# Fitting a nanobody to the helical face of an Hpt domain

How can a binder cover a patch of leucines without stranding the polar groups among them? This site, on an Hpt domain-containing protein from Alphaproteobacteria, mixes hydrophobic side chains with a glutamate, an asparagine and tyrosines. Burying the former is generally favorable, while the latter need partners to replace any water they lose.

The target sequence is: MSMQSAGEPSMGTASPGSSRPIDLVHLSRYTLGNRSLENELLGLFRNQADVYLARLDDAADDREWKNAAHSLKGSARGLGAWALADIAEEAERLAPGDARDDVKSRIRAAIASVNAFIDSFMEA

The starting binder, a nanobody (VHH), is: QLQLVESGGGLVQAGGSMRLSCAASGSFNLNFVGWHRQAPGKQRELVAAIIGGSANADDSVKGRFTISRDNTKNTVYLQMNSLKVEDTAVYYCARLDTANLEWGYWGQGTQVTVSS

This is the structural model for those sequences.
């Protein structure tokens, strides 16, 4: 049993869903809670996130921007990466302009957070 | 377009075995296929999946159900052994949409009825 309330009482009070970049309960709907299947899906997302971010950078018009943001939102929701999905939805709604540069930076940071979690998860 | 067609269902006695087939049309990637089932009055549930290089079944059917594929026949199988009455359901195969990480492209389903 890996569940423990060792040491700090605060470890048992933190909400797992609110403190992690990926909702693992949600992820299990697609992977049976199986580590091998989870690792495959997480690896697939990592590769796709790079593609969608490049598409946001390379978007030639509003339609390409919205399509890339929409795709990232969908993939993030499917993974249970709710925070990333929310930022992608914000990006999808933004009109052309400087605010899009800001939201790309926030997307990049959120993807980095998800990737750090994936690295830790796959090593365990 | 892309289609998944399930077959192989029917009536079987408890303790028996049955193999379901999911035939895919066209150039269908068999590395992202899952078998789901829906019993009367229940939600559809995933029972076995192939995702990339890995295959596994749900703990409730592990050891009894095995998912496999035959790329030369463009077909995914669900081998079901030691069947129980609670395995009675409509069984569906579906593809994992890797762009949205979502099960879709559902087949029409095949009924499996396990009698005591």
């Amino acid at each position: 049993m890996s569940m423990q309330s060792a040491g700090e009482p605060s470890m048992g009070t933190a909400s797992p869903g609110s403190s992690r970049p990926i909702d693992l309960v949600h992820l299990s709907r697609y992977t049976l809670g199986n580590r091998s299947l989870e690792n495959e899906l997480l690896g697939l997302f990592r590769n796709q996130a790079d593609v969608y971010l490049a598409r946001l950078d390379d978007a030639a018009d509003d339609r390409e921007w919205k399509n890339a943001a929409h795709s990232l939102k969908g993939s993030a929701r499917g993974l249970g990466a709710w925070a990333l999905a929310d930022i992608a939805e914000e990006a999808e709604r933004l009109a052309p302009g400087d605010a899009r540069d800001d939201v790309k930076s926030r997307i990049r940071a959120a993807i980095a957070s998800v990737n750090a979690f994936i690295d830790s998860f796959m090593e365990a | 377009q892309l289609q998944l067609v399930e077959s192989g269902g029917g009536l079987v006695q408890a303790g028996g075995s049955m193999r379901l087939s999911c035939a895919a049309s066209g150039s269908f990637n068999l590395n992202f296929v899952g078998w789901h089932r829906q019993a009367p009055g229940k939600q559809r549930e995933l029972v076995a999946a192939i995702i990339g290089g890995s295959a596994n079944a749900d703990d409730s059917v592990k050891g009894r159900f095995t998912i496999s594929r035959d790329n030369t026949k463009n077909t995914v199988y669900l081998q079901m052994n030691s069947l129980k009455v609670e395995d009675t359901a409509v069984y569906y195969c579906a593809r994992l949409d890797t762009a949205n990480l979502e099960w879709g492209y559902w087949g029409q389903g095949t009924q499996v009825t396990v009698s005591s």

All structures and changes in binding described here are predicted rather than measured. Numbering is sequential along each chain and follows no antibody scheme.

At the start, the binder's CDR2 loop lies against target Leu32, Asn34, Ser36, Leu37 and Glu40. Its CDR3 loop reaches target residues including Tyr30, Leu41, Leu44 and Leu79. Every replacement is in the binder, and each mutant is made from and compared with the reference, the best design so far.

## Asn56Gln and Asp58Leu

In CDR2, Asn56 rests against target Asn34 and Leu37, and Asp58 against target Leu32. Do Asn56Gln and Asp58Leu make the association less stable?

No, predicted stability is about the same, and the starting design remains the reference. Both new residues keep the old partners, while binder Leu101 gains a backbone hydrogen bond to target Tyr30 and loses contact with target Phe45. Trading a charge for a hydrophobic group beside Leu32 brings no evident benefit in this pairing.

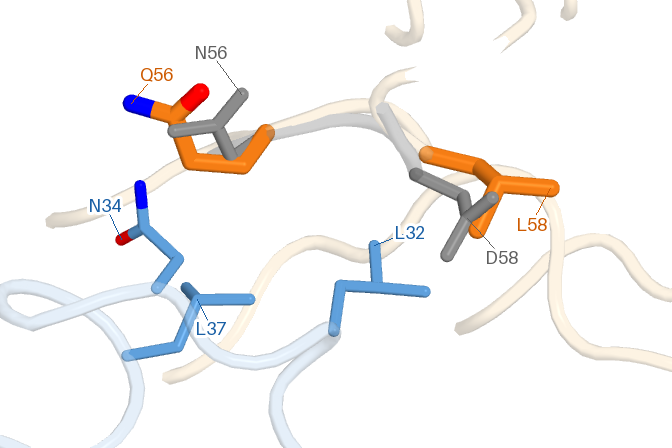
Asn56Gln and Asp58Leu beside target Leu32, Asn34 and Leu37, with old side chains gray, new ones orange and target residues blue. These views use one predicted model apiece and draw its polar contacts as dashes; the text counts only contacts that most of the models share.

## Ser54His

Ser54, in CDR2, touches target Ser36 and hydrogen-bonds to target Glu40. Is Ser54His deleterious to binding?

Yes, it is predicted to be deleterious. Histidine lies against Glu40 and still bonds to it, but the Ser36 contact goes, as does the backbone hydrogen bond from binder Gly53 to Glu40. The ring may keep the loop from settling around the carboxylate.

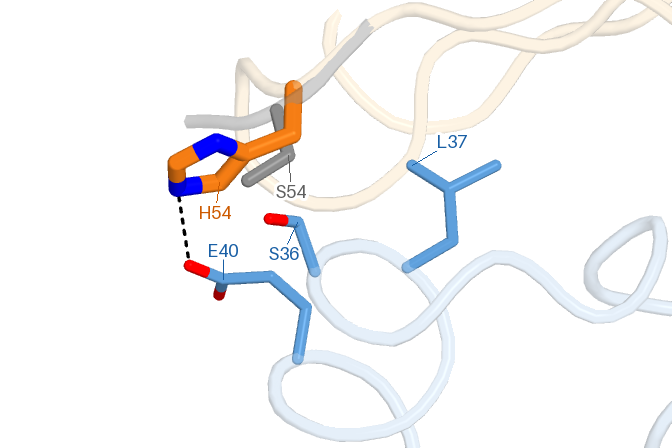
Ser54His with target Ser36, Leu37 and Glu40.

## Ser54Tyr and Leu101Glu

Binder Ser54 bonds to target Glu40, while Leu101 in CDR3 sits among target Leu41, Phe45, Gly78 and Leu79. Should we expect Ser54Tyr with Leu101Glu to boost binding?

No, expect a steep decline. The mutant cannot be placed reliably on the target, so its contacts are unknown. A charge in hydrophobic surroundings is a plausible cost, though the bulky tyrosine could also contribute.

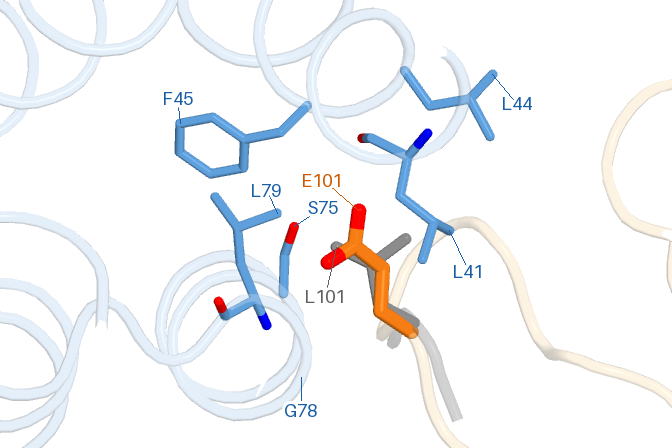
Leu101Glu with target Leu41, Leu44, Phe45, Ser75, Gly78 and Leu79.

## Ser54Leu and Ala99Met

Binder Ser54 offers its hydroxyl to target Glu40, and the backbone of Ala99 in CDR3 bonds to target Tyr52. Are Ser54Leu and Ala99Met likely to hurt the interaction?

Yes, they are predicted to hurt it. No dependable bound structure emerges. Leucine's side chain cannot hydrogen-bond to a carboxylate, which may matter, but its effect cannot be separated from the methionine's.

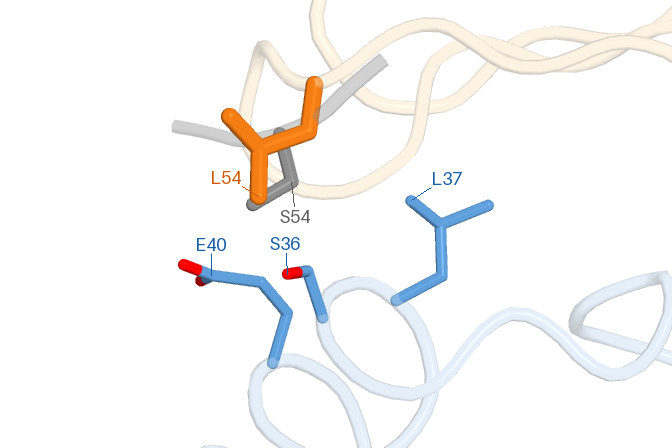
Ser54Leu with target Ser36, Leu37 and Glu40.

## Ala49Ser and Leu96Ile

Ala49 in CDR2 only grazes target Leu32 and Leu37, and Leu96 in CDR3 just reaches target Leu41. Is predicted binding up, down or flat after Ala49Ser and Leu96Ile?

Down, and by a lot. The way this mutant would sit is uncertain, and such faint original contacts do not explain the loss. One or both positions may help shape the nanobody itself.

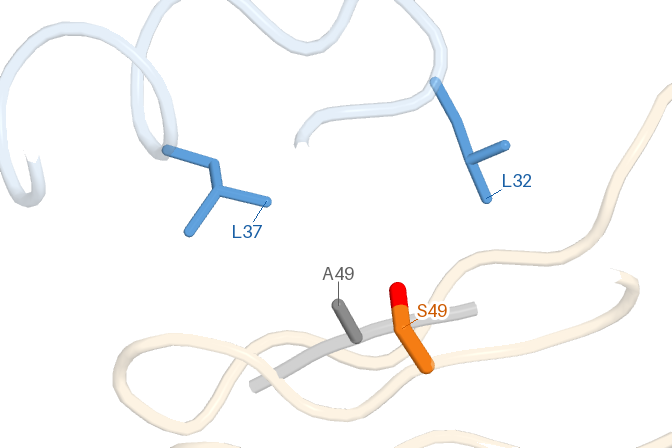
Ala49Ser with target Leu32 and Leu37.

## Asn100Asp

Asn100, in CDR3, brushes target Gly74, Ser75 and Gly78. Does Asn100Asp make the association less stable?

No, computed stability hardly changes, and the replacement is not kept. Aspartate settles against target Gly74, while binder Leu101 loses target Phe45. The position seems peripheral enough to tolerate a charge on a side chain of similar shape.

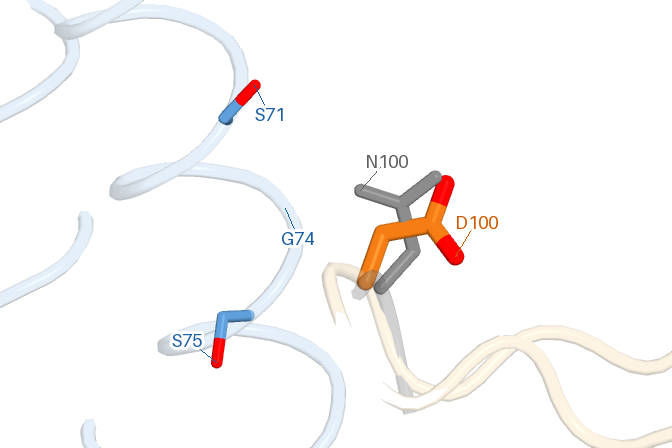
Asn100Asp with target Ser71, Gly74 and Ser75.

## Ser54Gly

Ser54Gly removes the side chain that meets target Ser36 and bonds to target Glu40. Is that deleterious to binding?

Yes, the prediction is that binding suffers. Glycine makes only glancing contact with target Ser36, Leu37 and Glu40, and binder Leu101 loses target Phe45. Smallness alone is apparently insufficient here, and serine's hydroxyl probably matters too.

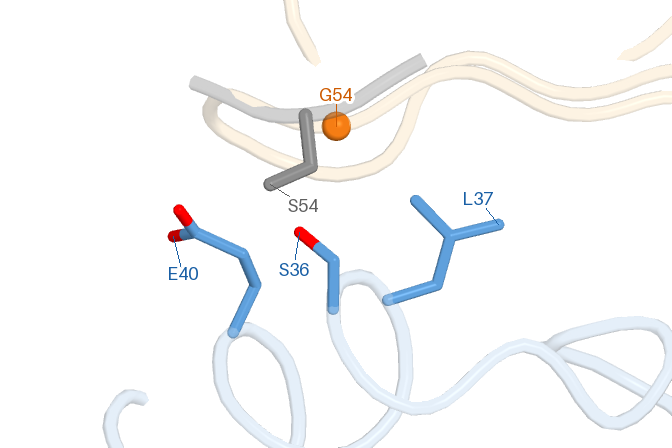
Ser54Gly with target Ser36, Leu37 and Glu40.

## Ser54Asn and Ala99Thr

Binder Ser54 and Ala99 hydrogen-bond to target Glu40 and Tyr52, respectively. Should we expect a boost from Ser54Asn with Ala99Thr?

No, expect a decline. Both bonds survive, and Asn54 touches target Ser36 and Leu37. However, Glu40 loses its contact with binder Ile51 and its bond to the backbone of binder Gly53. As with histidine, a larger donor may disturb its neighbors, although the threonine could share responsibility.

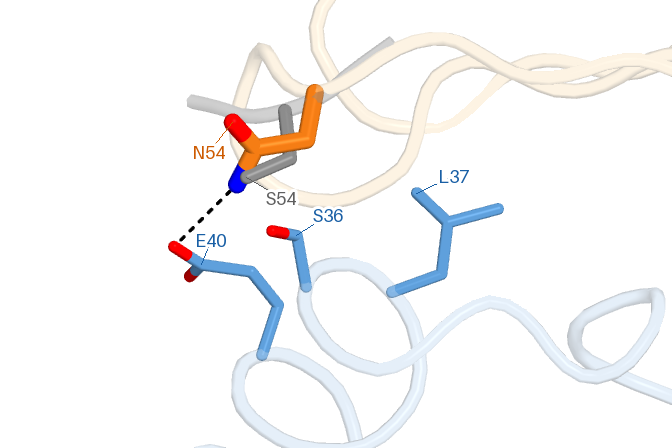
Ser54Asn with target Ser36, Leu37 and Glu40.

## Asn56Thr and Leu101Gly

Binder Asn56 lies against target Asn34 and Leu37, and binder Leu101 covers the patch around target Leu41 and Leu79. Would Asn56Thr with Leu101Gly hurt the interaction?

Yes, it is expected to hurt badly. The complex cannot be modelled with confidence. Glycine would leave the hydrophobic patch uncovered and loosen CDR3, but the threonine's part remains unresolved.

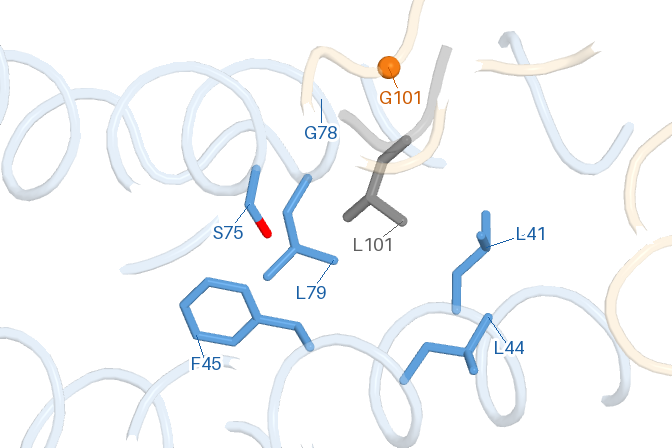
Leu101Gly with target Leu41, Leu44, Phe45, Ser75, Gly78 and Leu79.

## Asn56Trp

Binder Asn56 meets target Asn34, in a loop, and target Leu37, in the adjoining helix. Up, down or flat: where does predicted binding go with Asn56Trp?

Sharply down. No trustworthy arrangement of the two proteins is found. Since glutamine is tolerated here alongside Asp58Leu, the likely trouble is that the broad, rigid indole exceeds the available room.

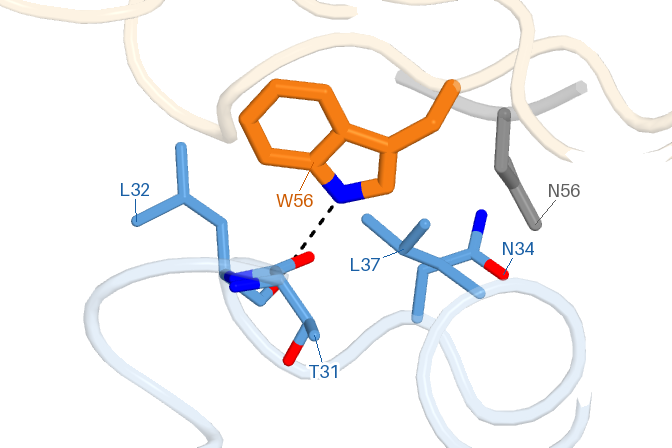
Asn56Trp with target Thr31, Leu32, Asn34 and Leu37.

## Ser54Arg

Ser54Arg puts a positive side chain where serine bonds to the negative target Glu40. Does it make the association less stable?

Yes, the association is predicted to become less stable. The bound geometry is too uncertain to show a salt bridge. Arginine may simply be too long for a partner that serine already reaches.

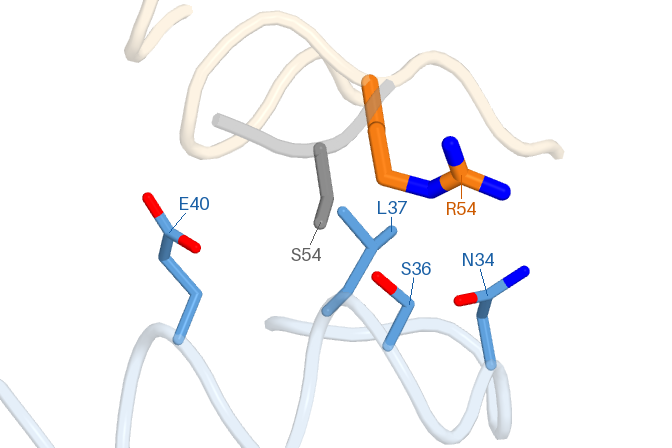
Ser54Arg with target Asn34, Ser36, Leu37 and Glu40.

## Gly53His and Asn56Ser

In CDR2, Gly53 bonds through its backbone to target Glu40, and Asn56 touches target Asn34 and Leu37. Are Gly53His and Asn56Ser deleterious?

No, the pair is predicted to be advantageous, and this mutant becomes the reference. His53 preserves the backbone bond, while Ser56 keeps the old contacts and adds a hydrogen bond to Asn34. Target Tyr30 also gains contact with binder Leu96 and a bond to the backbone of binder Leu101. The short hydroxyl side chain may suit the spacing to Asn34, though neither replacement can be credited alone.

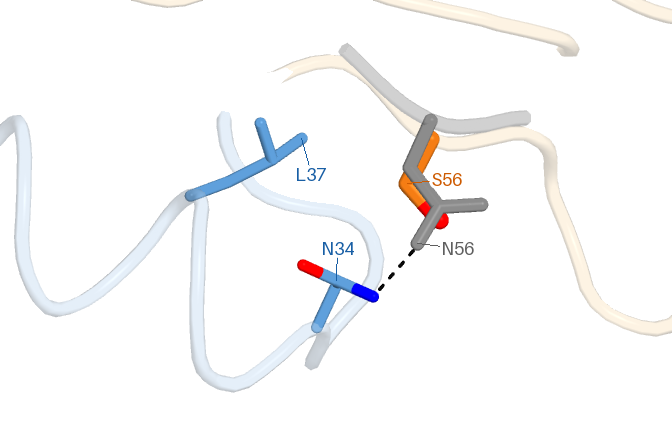
Asn56Ser with target Asn34 and Leu37.

## Thr98Ile and Leu101Pro

In CDR3, Thr98 touches target Leu44. Binder Leu101 now lies against target Leu41, Gly78 and Leu79, with its backbone bonded to target Tyr30. Should we expect Thr98Ile with Leu101Pro to boost binding?

Yes, a boost is predicted, and both replacements are carried forward. Ile98 stays on Leu44. Pro101 keeps the backbone bond and nestles against target Tyr30, Ser75 and Gly78, giving up the leucines. Binder Phe32 gains contact with target Leu44, and binder Asn100 with target Gly74. Isoleucine may suit its hydrophobic neighbor better, proline may stiffen the loop usefully, or both.

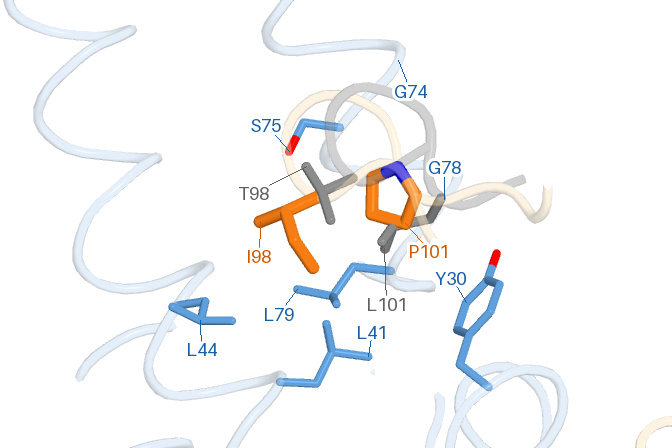
Leu101Pro and Thr98Ile with target Tyr30, Leu41, Leu44, Gly74, Ser75, Gly78 and Leu79.

## Ile98Val

Binder Ile98 leans on target Leu44. Is Ile98Val, which trims away one carbon, likely to hurt the interaction?

No, it is expected to help, and this mutant becomes the reference. Valine contacts target Leu41 as well as Leu44. It is shaped like the original threonine but wholly nonpolar, and it probably fits against these leucines more neatly than isoleucine does.

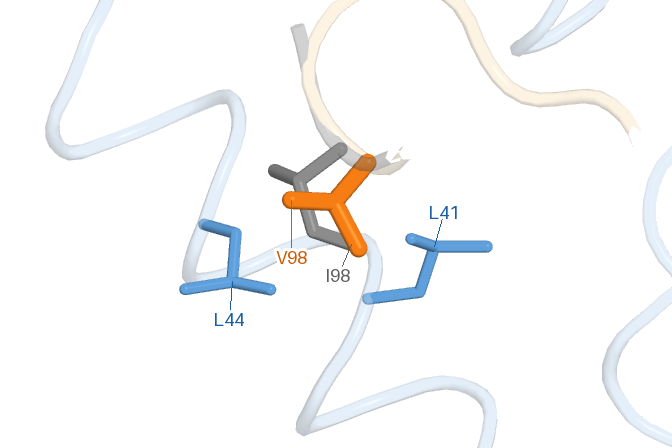
Ile98Val with target Leu41 and Leu44.

## Asn100Ser and Trp103Asn

In CDR3, Asn100 touches target Gly74, while Trp103 lies against target Tyr30 and bonds to the backbone of target Arg29. Is predicted binding up, down or flat after Asn100Ser and Trp103Asn?

Far down. Neither new residue keeps a lasting contact with the target. Binder Ser54, Ala99 and Pro101 lose the backbone bonds they make in the reference to target Glu40, Ser75 and Tyr30, respectively, although binder Phe32 gains target Leu41. Losing the indole is a plausible cause, but the pairing leaves that unproven.

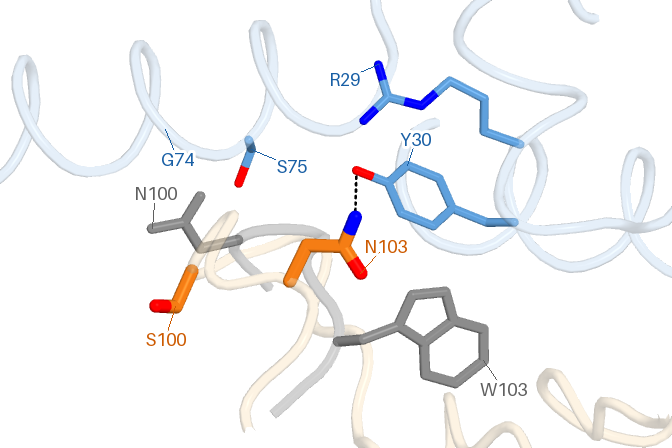
Trp103Asn and Asn100Ser with target Arg29, Tyr30, Gly74 and Ser75.

## Ser54Gly and Trp103Tyr

Binder Ser54 now holds target Glu40 through both side chain and backbone, and binder Trp103 engages target Arg29 and Tyr30. Do Ser54Gly and Trp103Tyr make the association less stable?

Yes, the modelled association is much less stable. Gly54 merely skims the surface, Tyr103 finds no steady partner, and binder Pro101 loses its bond and contact with Tyr30. Ser54Gly alone is unfavorable in the starting design, and the larger drop here suggests that tyrosine is also a poor substitute for tryptophan.

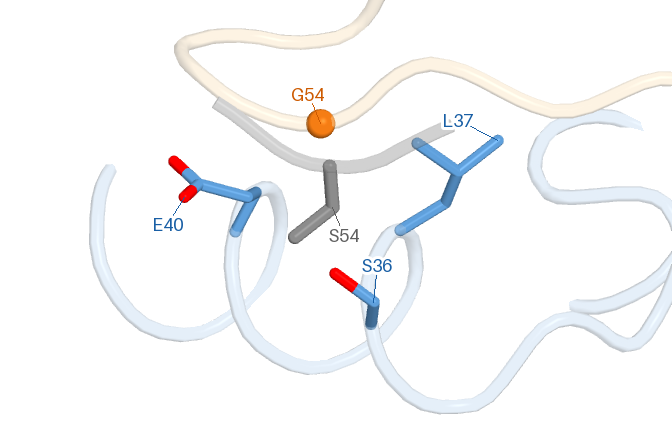
Ser54Gly with target Ser36, Leu37 and Glu40.

## Phe32Trp and Leu96Met

Phe32 in CDR1 touches target Leu44, and Leu96 in CDR3 touches target Tyr30. Should we expect Phe32Trp with Leu96Met to boost binding?

No, expect a decline. Trp32 reaches target Tyr30, Leu41 and Leu79, but Met96 scarcely meets Tyr30. Binder Val98 gains contact with target Phe45 and Gln48 and a backbone bond to target Ser75. Meanwhile, binder Ser54 and Ala99 lose their backbone bonds to the target, and binder Asn100 leaves target Gly74. The new packing seems to come at the price of shifting the other loops.

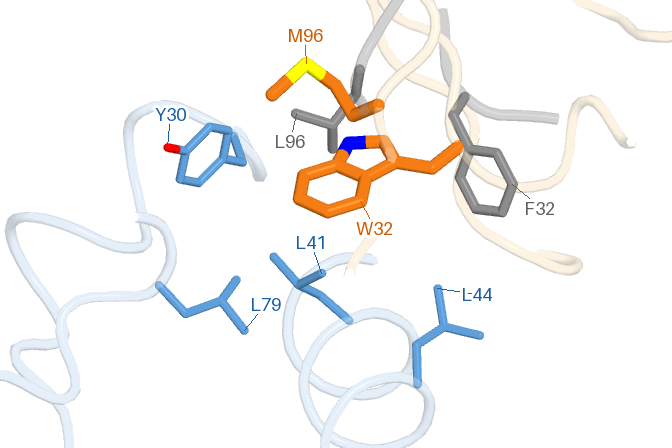
Phe32Trp and Leu96Met with target Tyr30, Leu41, Leu44 and Leu79.

## Ile51Ser and Ser54Ala

In CDR2, Ile51 spans target Tyr30, Thr31, Leu37, Glu40 and Leu41, while Ser54 touches target Ser36 and bonds to Glu40. Are Ile51Ser and Ser54Ala likely to hurt the interaction?

Yes, a weaker interaction is predicted. Ala54 touches target Ser36 and Leu37 but makes no bond to Glu40, which instead bonds to binder Ser51 and the backbone of binder Gly52. Binder Phe32 loses target Leu44. The substitute bonds probably cannot repay the combined loss of isoleucine's broad packing and the original serine's bonds.

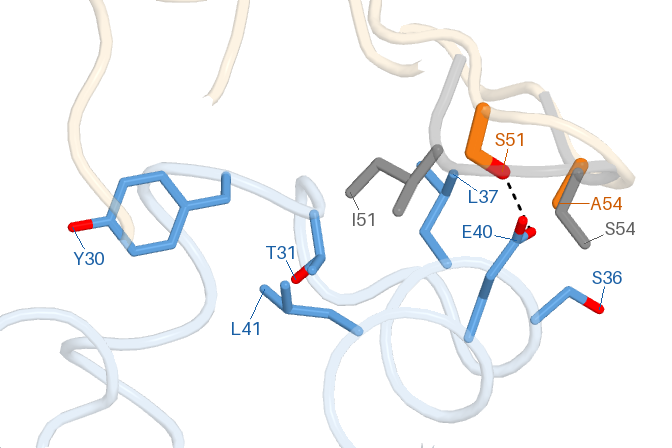
Ile51Ser and Ser54Ala with target Tyr30, Thr31, Ser36, Leu37, Glu40 and Leu41.

## Which design comes out best?

The best design carries Gly53His, Asn56Ser, Thr98Val (by way of isoleucine) and Leu101Pro. Its predicted binding is far better than the starting design's, and its interface is modelled with confidence.

Its sequence is: QLQLVESGGGLVQAGGSMRLSCAASGSFNLNFVGWHRQAPGKQRELVAAIIGHSASADDSVKGRFTISRDNTKNTVYLQMNSLKVEDTAVYYCARLDVANPEWGYWGQGTQVTVSS

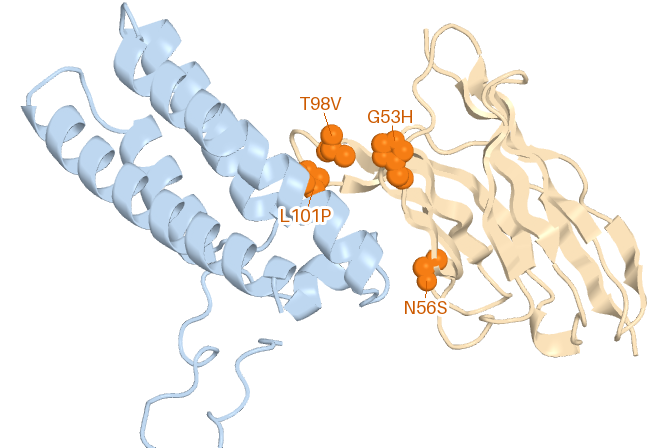
The whole final complex, with the target pale blue, the binder pale orange and the side chains that differ from the start as orange spheres.

## What does this target want from a binder?

In CDR2, the predictions favor short hydrogen-bonding side chains beside a hydrophobic anchor. Binder Ser54 serves target Glu40, binder Ser56 serves target Asn34, and binder Ile51 covers the surface around target Leu37. Binder His53 bonds through its backbone, so the value of its ring is unclear.

In CDR3, they favor compact nonpolar residues and a retained tryptophan. Val98, against target Leu41 and Leu44, is the only gain isolated by a single replacement, whereas His53, Ser56 and Pro101 are supported only in pairs. Binder Leu96, Pro101 and Trp103 gather around target Tyr30, joined by framework Leu46.

The predictions argue against enlarging or removing the side chain of binder Ser54, and against tryptophan at binder position 56. With less certainty, because the replacements come paired, they also discourage glutamate or glycine at 101, replacing Ile51 or Trp103, and even conservative changes at binder positions 32, 49 and 96. New contacts look most promising when they leave the existing hydrogen bonds to target Glu40 and Tyr30 in place.